Designing a minibinder against a DUF503 domain-containing protein

The binder covered an exposed β-strand of the target, a DUF503 domain-containing protein from Planctomycetota, along with a little of a nearby helix and loop. All structures and binding outcomes here were computed, and none was measured in an experiment.

Target: MIVGTLNIKVVMRGSRSLKDKRRIIKSLKDRIRNKFNVSVSETGSQDNLRSSEISVAMVGTDRQYVNSALSSLINFFRFFPQIELVDYDLDLF

Starting binder, 74 residues: DPPYLVVLFAYELKDGKGSRTSQRVVRTEAQLRAVVAEFAARVRAAPPDVVEAYYEVYDGDRLLLSVDRKEVLA

Structure prediction before any mutation:
């Protein structure tokens, strides 16, 4: 069993309220779930208007496949116009 | 936007038992110094079952610095 985790920090420079930020983050999580076979949650900075911490977990049987899937998810964040990915930690166990 | 650099860290355990890749975007000299100090400490402290550990500093796609375990311990 291979477990991959991805911990991401994003900034949302155009967010105008916590309600607006939460709507953006909910939409992002929904889109991630539709495109990738992963578990995803906001795990930090929930009360921060301009940033969010997102965590992702994936189970698989092949390290190269899990690494490739989570790397593709990183690329997905980078082209999201309302969100800038600034930091990540990608771990394979 | 102010200029920024990207600092990457990577390690791999022997026998494929685990790995980590980390990225940090830094926008000030103080941030760069802090991230480099932290990543250098990780490379220095890597236990014996780590077969590869290093950090790198990038300006866009241009590699400015690459430091592996041998270079940190020297």
């Amino acid at each position: 069993m291979i477990v991959g985790t991805l911990n991401i920090k994003v900034v949302m420079r155009g967010s105008r309220s916590l309600k607006d930020k939460r709507r953006i983050i909910k939409s992002l999580k929904d889109r991630i779930r539709n495109k990738f076979n992963v578990s995803v949650s906001e795990t930090g900075s929930q009360d921060n208007l301009r940033s969010s911490e997102i965590s992702v977990a994936m189970v698989g049987t092949d390290r190269q496949y899990v690494n490739s899937a989570l790397s593709s998810l990183i690329n997905f964040f980078r082209f999201f116009p309302q969100i800038e990915l600034v930091d990540y930690d990608l771990d394979l166990f | 936007d102010p200029p920024y650099l990207v600092v990457l860290f990577a390690y791999e355990l022997k026998d494929g038992k685990g790995s980590r890749t980390s990225q940090r975007v830094v926008r000030t000299e103080a941030q760069l110094r802090a991230v480099v100090a932290e990543f250098a400490a990780r490379v220095r402290a890597a236990p014996p079952d780590v077969v590869e550990a290093y950090y790198e500093v990038y300006d866009g796609d241009r590699l400015l610095l690459s430091v592996d375990r041998k270079e940190v311990l020297a």

The target strand, Glu84 to Leu92, mixed acidic and hydrophobic side chains, with the target's Arg13 near one end and Arg63 near the other. The binder's second strand paired with it through backbone hydrogen bonds. Below, mutated residues always belong to the binder and their contact partners to the target. Each variant was built on and compared with the reference, the best design so far.

1. Lys17→Arg and Arg27→Met changed loops at opposite ends of the pairing strand. Lys17 had grazed Arg63 and Phe93; Arg27 had formed a salt bridge with Glu84, close to Arg13. The variant ranked far worse and could not be placed reliably. Methionine cannot form that bridge, which may have contributed.

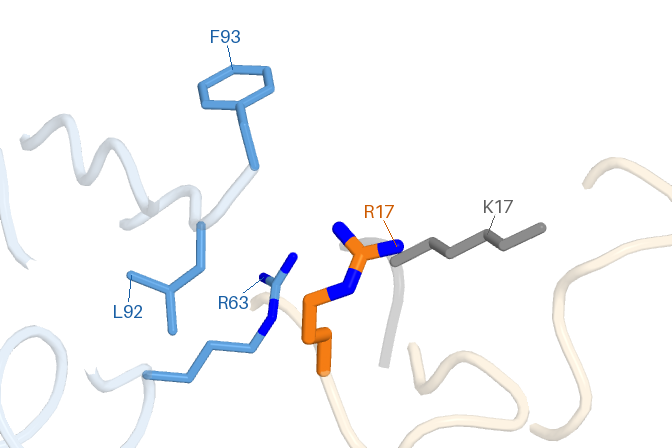
Lys17→Arg overlaid on the reference pose, with the old side chain gray, the new one orange and target Arg63, Leu92 and Phe93 blue. Throughout, dashed lines are the polar contacts of just the one model drawn; some don't hold up in repeat predictions, and the text doesn't count them.

2. Gly16→Ala came with Val25→Thr. The loop glycine's backbone had hydrogen-bonded to Arg63, while the strand valine had rested against Val86 and made backbone bonds to Val86 and Asp87. Predicted binding was essentially unchanged, and the reference stayed. These contacts survived, and threonine, shaped much like valine, added a hydrogen bond to the Val86 backbone without evident benefit.

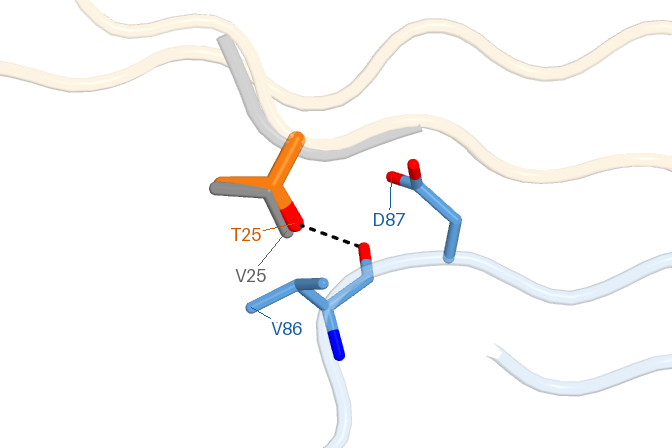
Val25→Thr beside target Val86 and Asp87.

3. Gly16→Glu and Arg24→Glu introduced acids. Gly16 had bonded to Arg63; Arg24, on the strand, had lain against Asp87, bonded to the Tyr88 backbone and formed a salt bridge with Asp89. The calculation strongly disfavored the pair and found no dependable pose. Glu24 would probably be repelled by both aspartates.

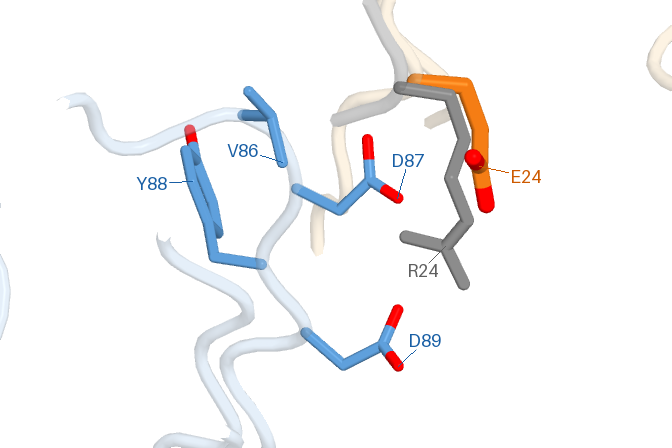
Arg24→Glu overlaid on the reference pose, near target Asp87 and Asp89.

4. Gly18→Lys accompanied Gln23→Val. Gly18, in the loop, had only brushed Arg63 and Leu92, whereas Gln23 had paired with the Tyr88 backbone and leaned on that residue. Binding was predicted to diminish sharply, with no clear placement. Lysine might be repelled by Arg63, or valine might be too short to cover Tyr88.

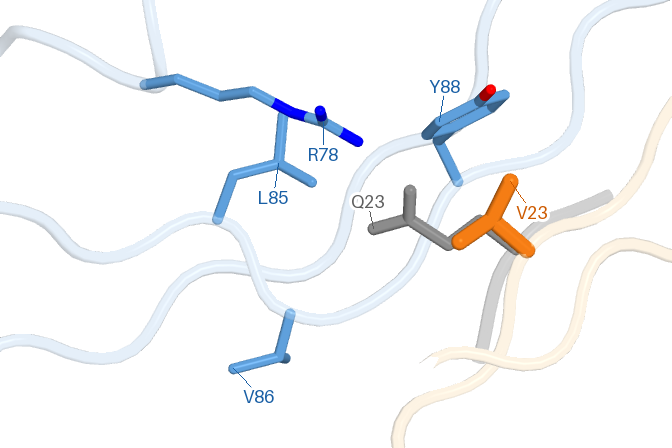
Gln23→Val overlaid on the reference pose, near target Val86 and Tyr88.

5. Ser19→Tyr and Gln23→Lys altered strand residues that had paired with the backbones of Leu92 and Tyr88, respectively. This variant ranked much worse, and its pose was uncertain. Either side chain could in principle keep those bonds, so added bulk or charge was a likelier cause.

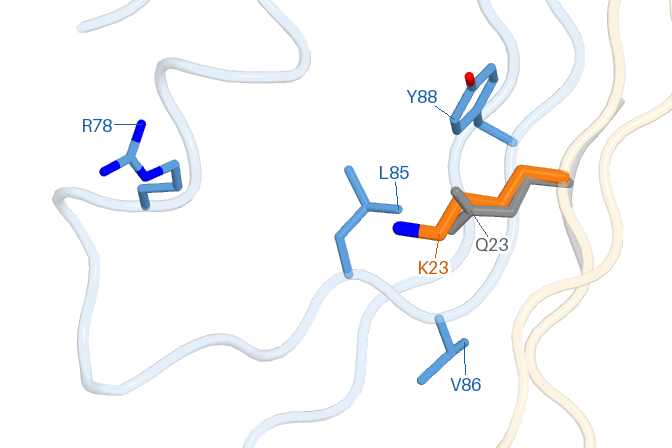
Gln23→Lys near target Arg78, Val86 and Tyr88.

6. Arg20→Tyr and Arg24→Met replaced the strand arginines that had formed salt bridges with Asp91 and Asp89, respectively. Much weaker binding was predicted, and no convincing complex emerged. Removing both positive charges plausibly left the acidic strand without enough partners.

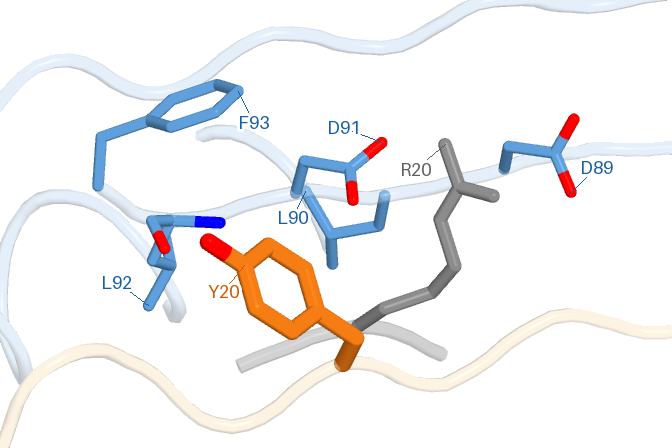
Arg20→Tyr overlaid on the reference pose, near target Asp89 and Asp91.

7. Arg24→Leu and Arg27→Glu exchanged the partners of Asp89 and Glu84. The pair was heavily disfavored by the calculation, with no trustworthy pose. Leucine offers aspartate no polar interaction, and Glu27 would face another acid, so both may have hurt.

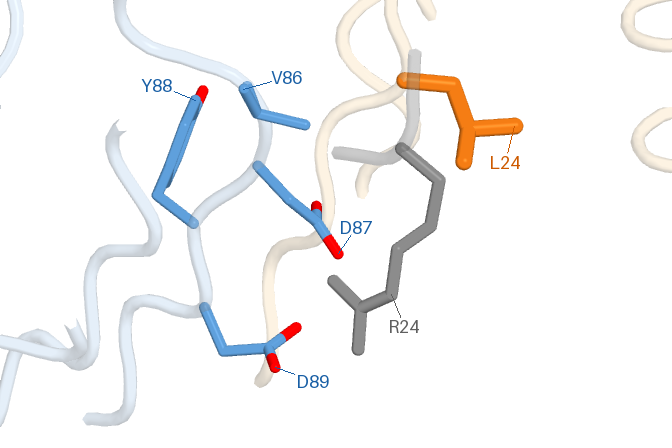
Arg24→Leu near target Asp87, Tyr88 and Asp89.

8. Gly18→Leu was combined with Arg20→Lys. Gly18 had been marginally in contact with Arg63 and Leu92, and Arg20 had bridged to Asp91. The variant ranked far worse and lacked a reliable pose. Since lysine kept the charge, the loss of a flexible loop glycine was a plausible cause.

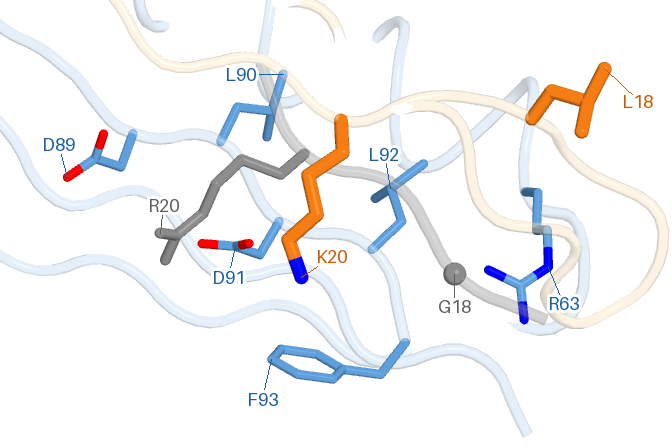
Arg20→Lys and Gly18→Leu overlaid on the reference pose, near target Arg63, Asp91 and Leu92.

9. Leu8→Arg changed a first-strand residue with no lasting target contact, and Arg20→Ser changed the salt-bridge partner of Asp91. The ranking hardly moved, and the reference was retained. Arg8 made no stable contact either, while Ser20 hydrogen-bonded to Asp91. Here, at least, a small polar residue could apparently stand in for arginine.

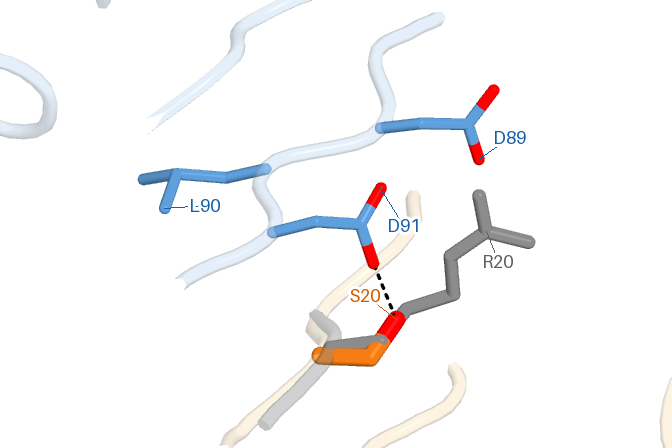
Arg20→Ser beside target Asp89, Leu90 and Asp91.

10. Gly16→Asn and Gln23→Met changed residues that had touched Arg63 and Tyr88, respectively. Together they were predicted to boost binding, and the variant became the reference. Asn16 hydrogen-bonded to Arg63, and Met23 spread across Val86, Asp87 and Tyr88 while keeping the backbone pairing, although Val25 lost its bond to Asp87. Either the polar contact or the broader packing could have helped.

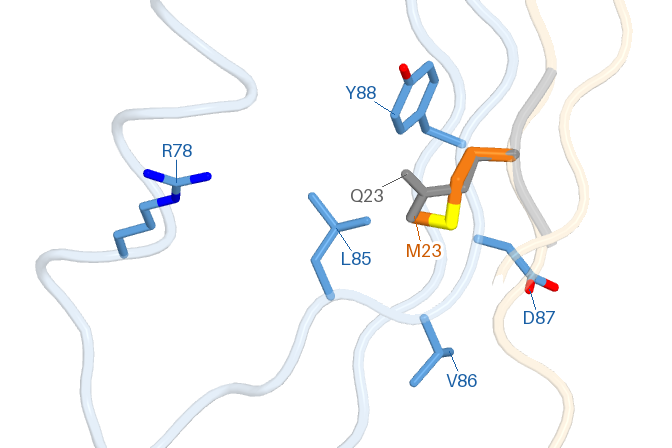
Gln23→Met beside target Val86, Asp87 and Tyr88.

11. Val25→Tyr came with Arg27→Glu. Val25 had paired with and rested on Val86, and Arg27 had bridged to Glu84. This variant was predicted to bind more weakly. Tyr25 kept valine's contacts, while Glu27 formed a salt bridge with Arg13 but sat close to Glu84. That repulsion may have outweighed the new attraction.

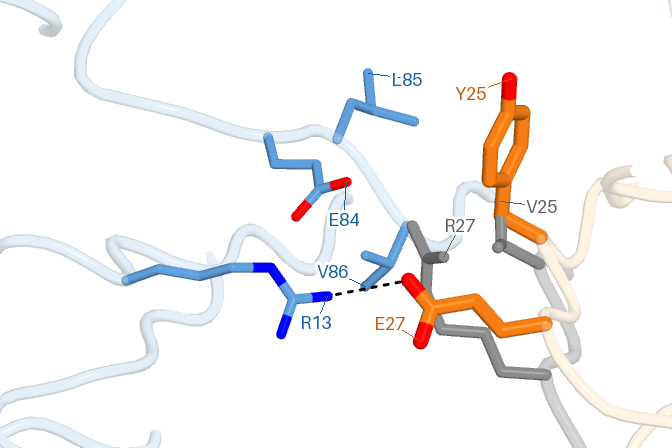
Val25→Tyr and Arg27→Glu near target Arg13, Glu84 and Val86.

12. Lys17→Leu and Arg20→Ala replaced a lysine that had skimmed Phe93 and an arginine that now bridged to both Asp89 and Asp91. The variant ranked far worse, with its placement unresolved. Unlike serine, alanine has no side-chain hydrogen bond to offer Asp91, though the loop mutation may also have mattered.

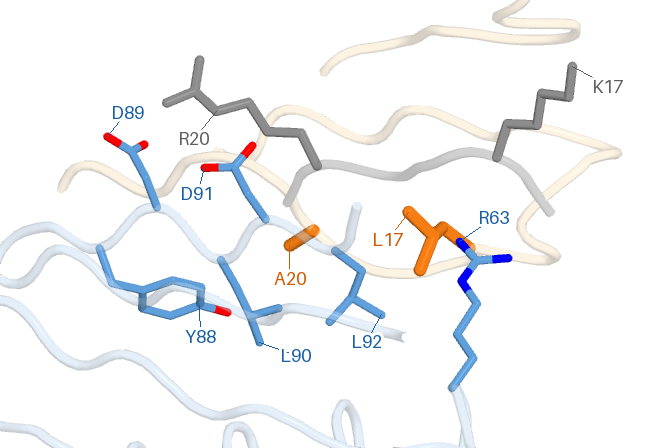
Arg20→Ala and Lys17→Leu overlaid on the reference pose, near target Arg63, Asp89 and Asp91.

13. Val25→Arg was paired with Ala74→Gln. Val25 had contacted Val86; the terminal alanine had no persistent target contact. The calculation favored this variant, making it the reference. Arg25 kept the Val86 contacts, lay along Glu84 and formed a salt bridge with it, and bonded to the Leu85 backbone. Gln74 stayed out of contact, so arginine was the likelier contributor.

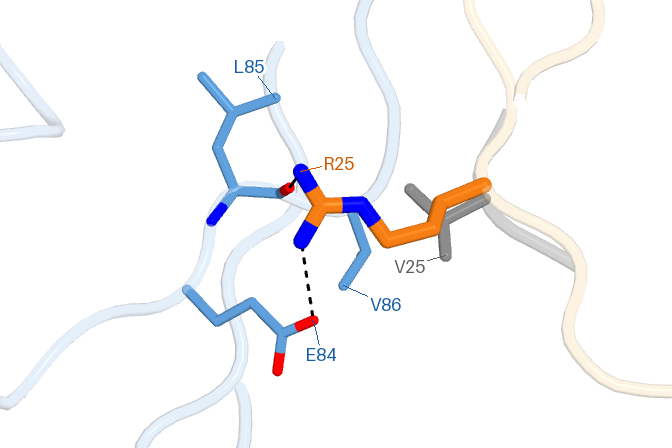
Val25→Arg beside target Glu84, Leu85 and Val86.

14. Thr21→Ala and Met23→Gln both lay on the pairing strand. Thr21 had bonded to the Leu90 backbone, and Met23 had covered Val86 and Tyr88. Predicted binding fell steeply, and no firm pose was found. Glutamine had been accommodated in the starting design, which cast suspicion on alanine, a poorer strand former than threonine.

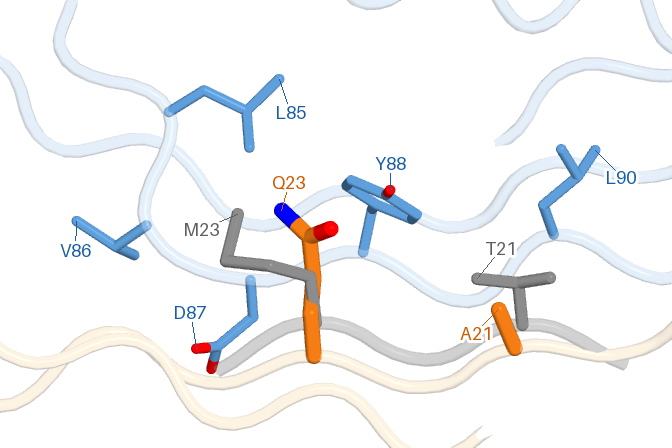
Met23→Gln and Thr21→Ala overlaid on the reference pose, near target Val86, Tyr88 and Leu90.

15. Arg24→Lys and Arg25→Gln replaced the arginines bridging to Asp89 and Glu84. The variant ranked worse. Lys24 only lay against Asp87, and Gln25 kept bonds to the Leu85 and Val86 backbones but lost the salt bridge and packing. New contacts from binder Glu12, Asn16 and Ser19 to Arg63, in place of the Asn16 backbone bond, apparently did not compensate.

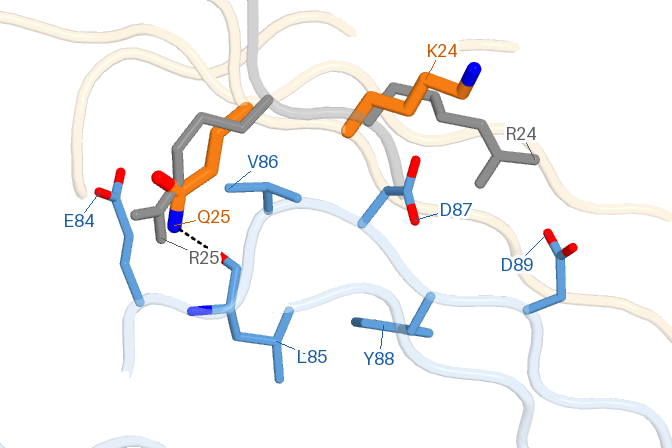
Arg25→Gln and Arg24→Lys near target Glu84, Asp87 and Asp89.

16. Met23→Gln came with Val72→Ile. Met23 had covered Val86 and Tyr88, while Val72, in the second helix, had no steady contact. The variant was predicted to bind more tightly and became the reference. Gln23 kept the Tyr88 contacts and hydrogen-bonded to the Val86 backbone. Arg25 shifted its backbone bond from Val86 to Asp87, and Arg27 lost its bridge to Glu84. Glutamine's new bond may have helped, though an indirect effect of Ile72, still out of contact, remained possible. The result also pointed further to Thr21→Ala as the liability in variant 14.

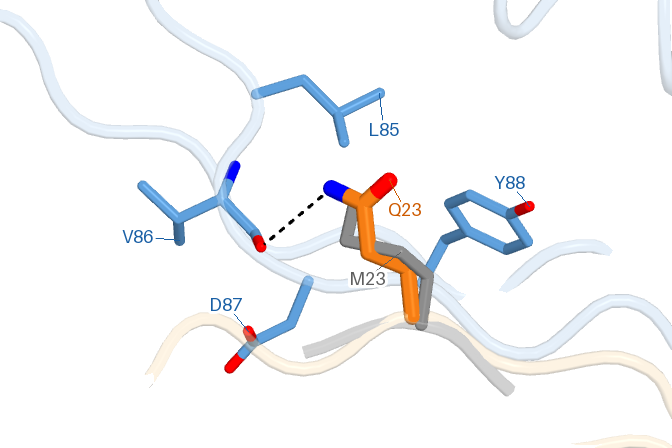
Met23→Gln beside target Val86, Asp87 and Tyr88.

17. Ser19→Met accompanied Gln23→Gly. Ser19 had paired with Leu92, and Gln23 had engaged Val86 and Tyr88. The pair was predicted to diminish binding greatly. Met19 added packing against Asn67 and Leu92, but Gly23 kept only its backbone pairing, and binder Arg20 lost its bridge to Asp89. Glycine probably both uncovered Tyr88 and loosened the strand.

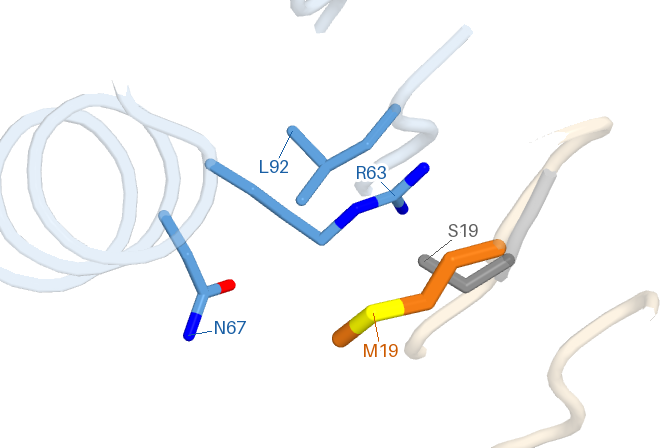
Ser19→Met beside target Arg63, Asn67 and Leu92.

18. Gln23→Leu came with Arg25→Lys. Gln23 had bonded to the Val86 backbone and rested on Tyr88; Arg25 had lain against Glu84 and Val86, bridging to the former. The calculation disfavored the variant. Leu23 kept the Tyr88 contacts but not the Val86 bond, and Lys25 kept the salt bridge without the packing against Glu84. Those losses may have mattered, but with gains elsewhere, including binder Arg27's restored bridge, the contacts gave no clear explanation.

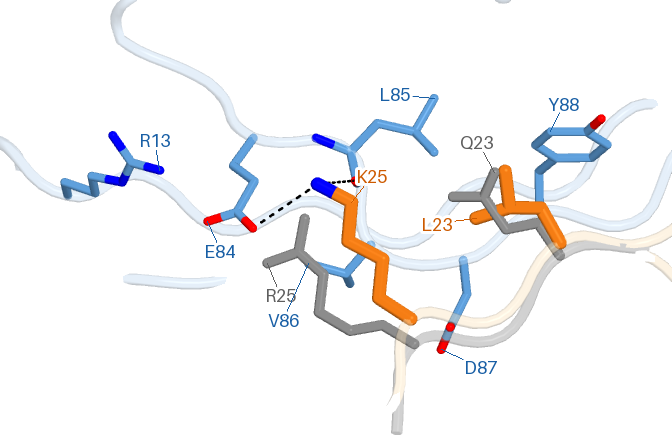
Arg25→Lys and Gln23→Leu near target Glu84, Val86 and Tyr88.

The best design was variant 16, which carried Gly16→Asn, Val25→Arg, Val72→Ile and Ala74→Gln, with the original Gln23 restored. It ranked far better than the starting binder, and its interface was predicted with confidence.

Final binder: DPPYLVVLFAYELKDNKGSRTSQRRVRTEAQLRAVVAEFAARVRAAPPDVVEAYYEVYDGDRLLLSVDRKEILQ

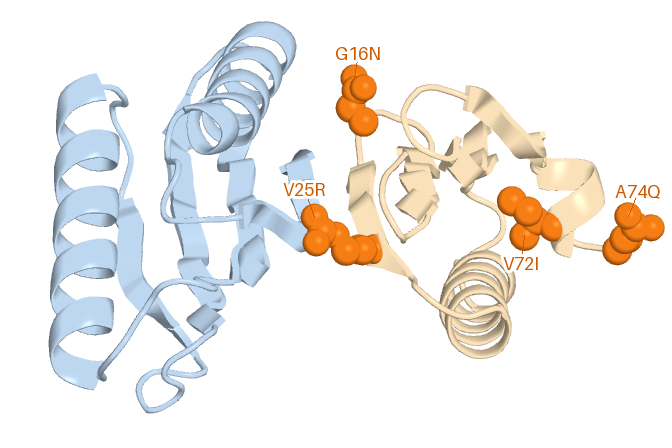
The final complex, with the target pale blue, the binder pale orange and side chains that differ from the start as orange spheres.

Mutations came in pairs, so the preferences of single positions remain inferences. The predictions favored a binder strand, residues 19 to 25, paired with the target's exposed strand and presenting arginines to its acids: binder Arg24 to Asp89, Arg25 to Glu84, and Arg20 to Asp89 and Asp91, although serine was tolerated at position 20. Binder position 23 suited a long, uncharged side chain lying on the target's Tyr88, with glutamine also able to bond to the Val86 backbone. The best design kept polar Ser19, Thr21 and Ser22 along its strand, and had Asn16 beside the target's Arg63.

The calculations argued against acidic or hydrophobic residues at binder position 24, lysine in place of the strand arginines, alanine at 20 or 21, glycine at 23, and large residues at 18 or 19. Every variant replacing binder Lys17 or Arg27 also ranked worse, although neither formed a salt bridge with the target in the final model.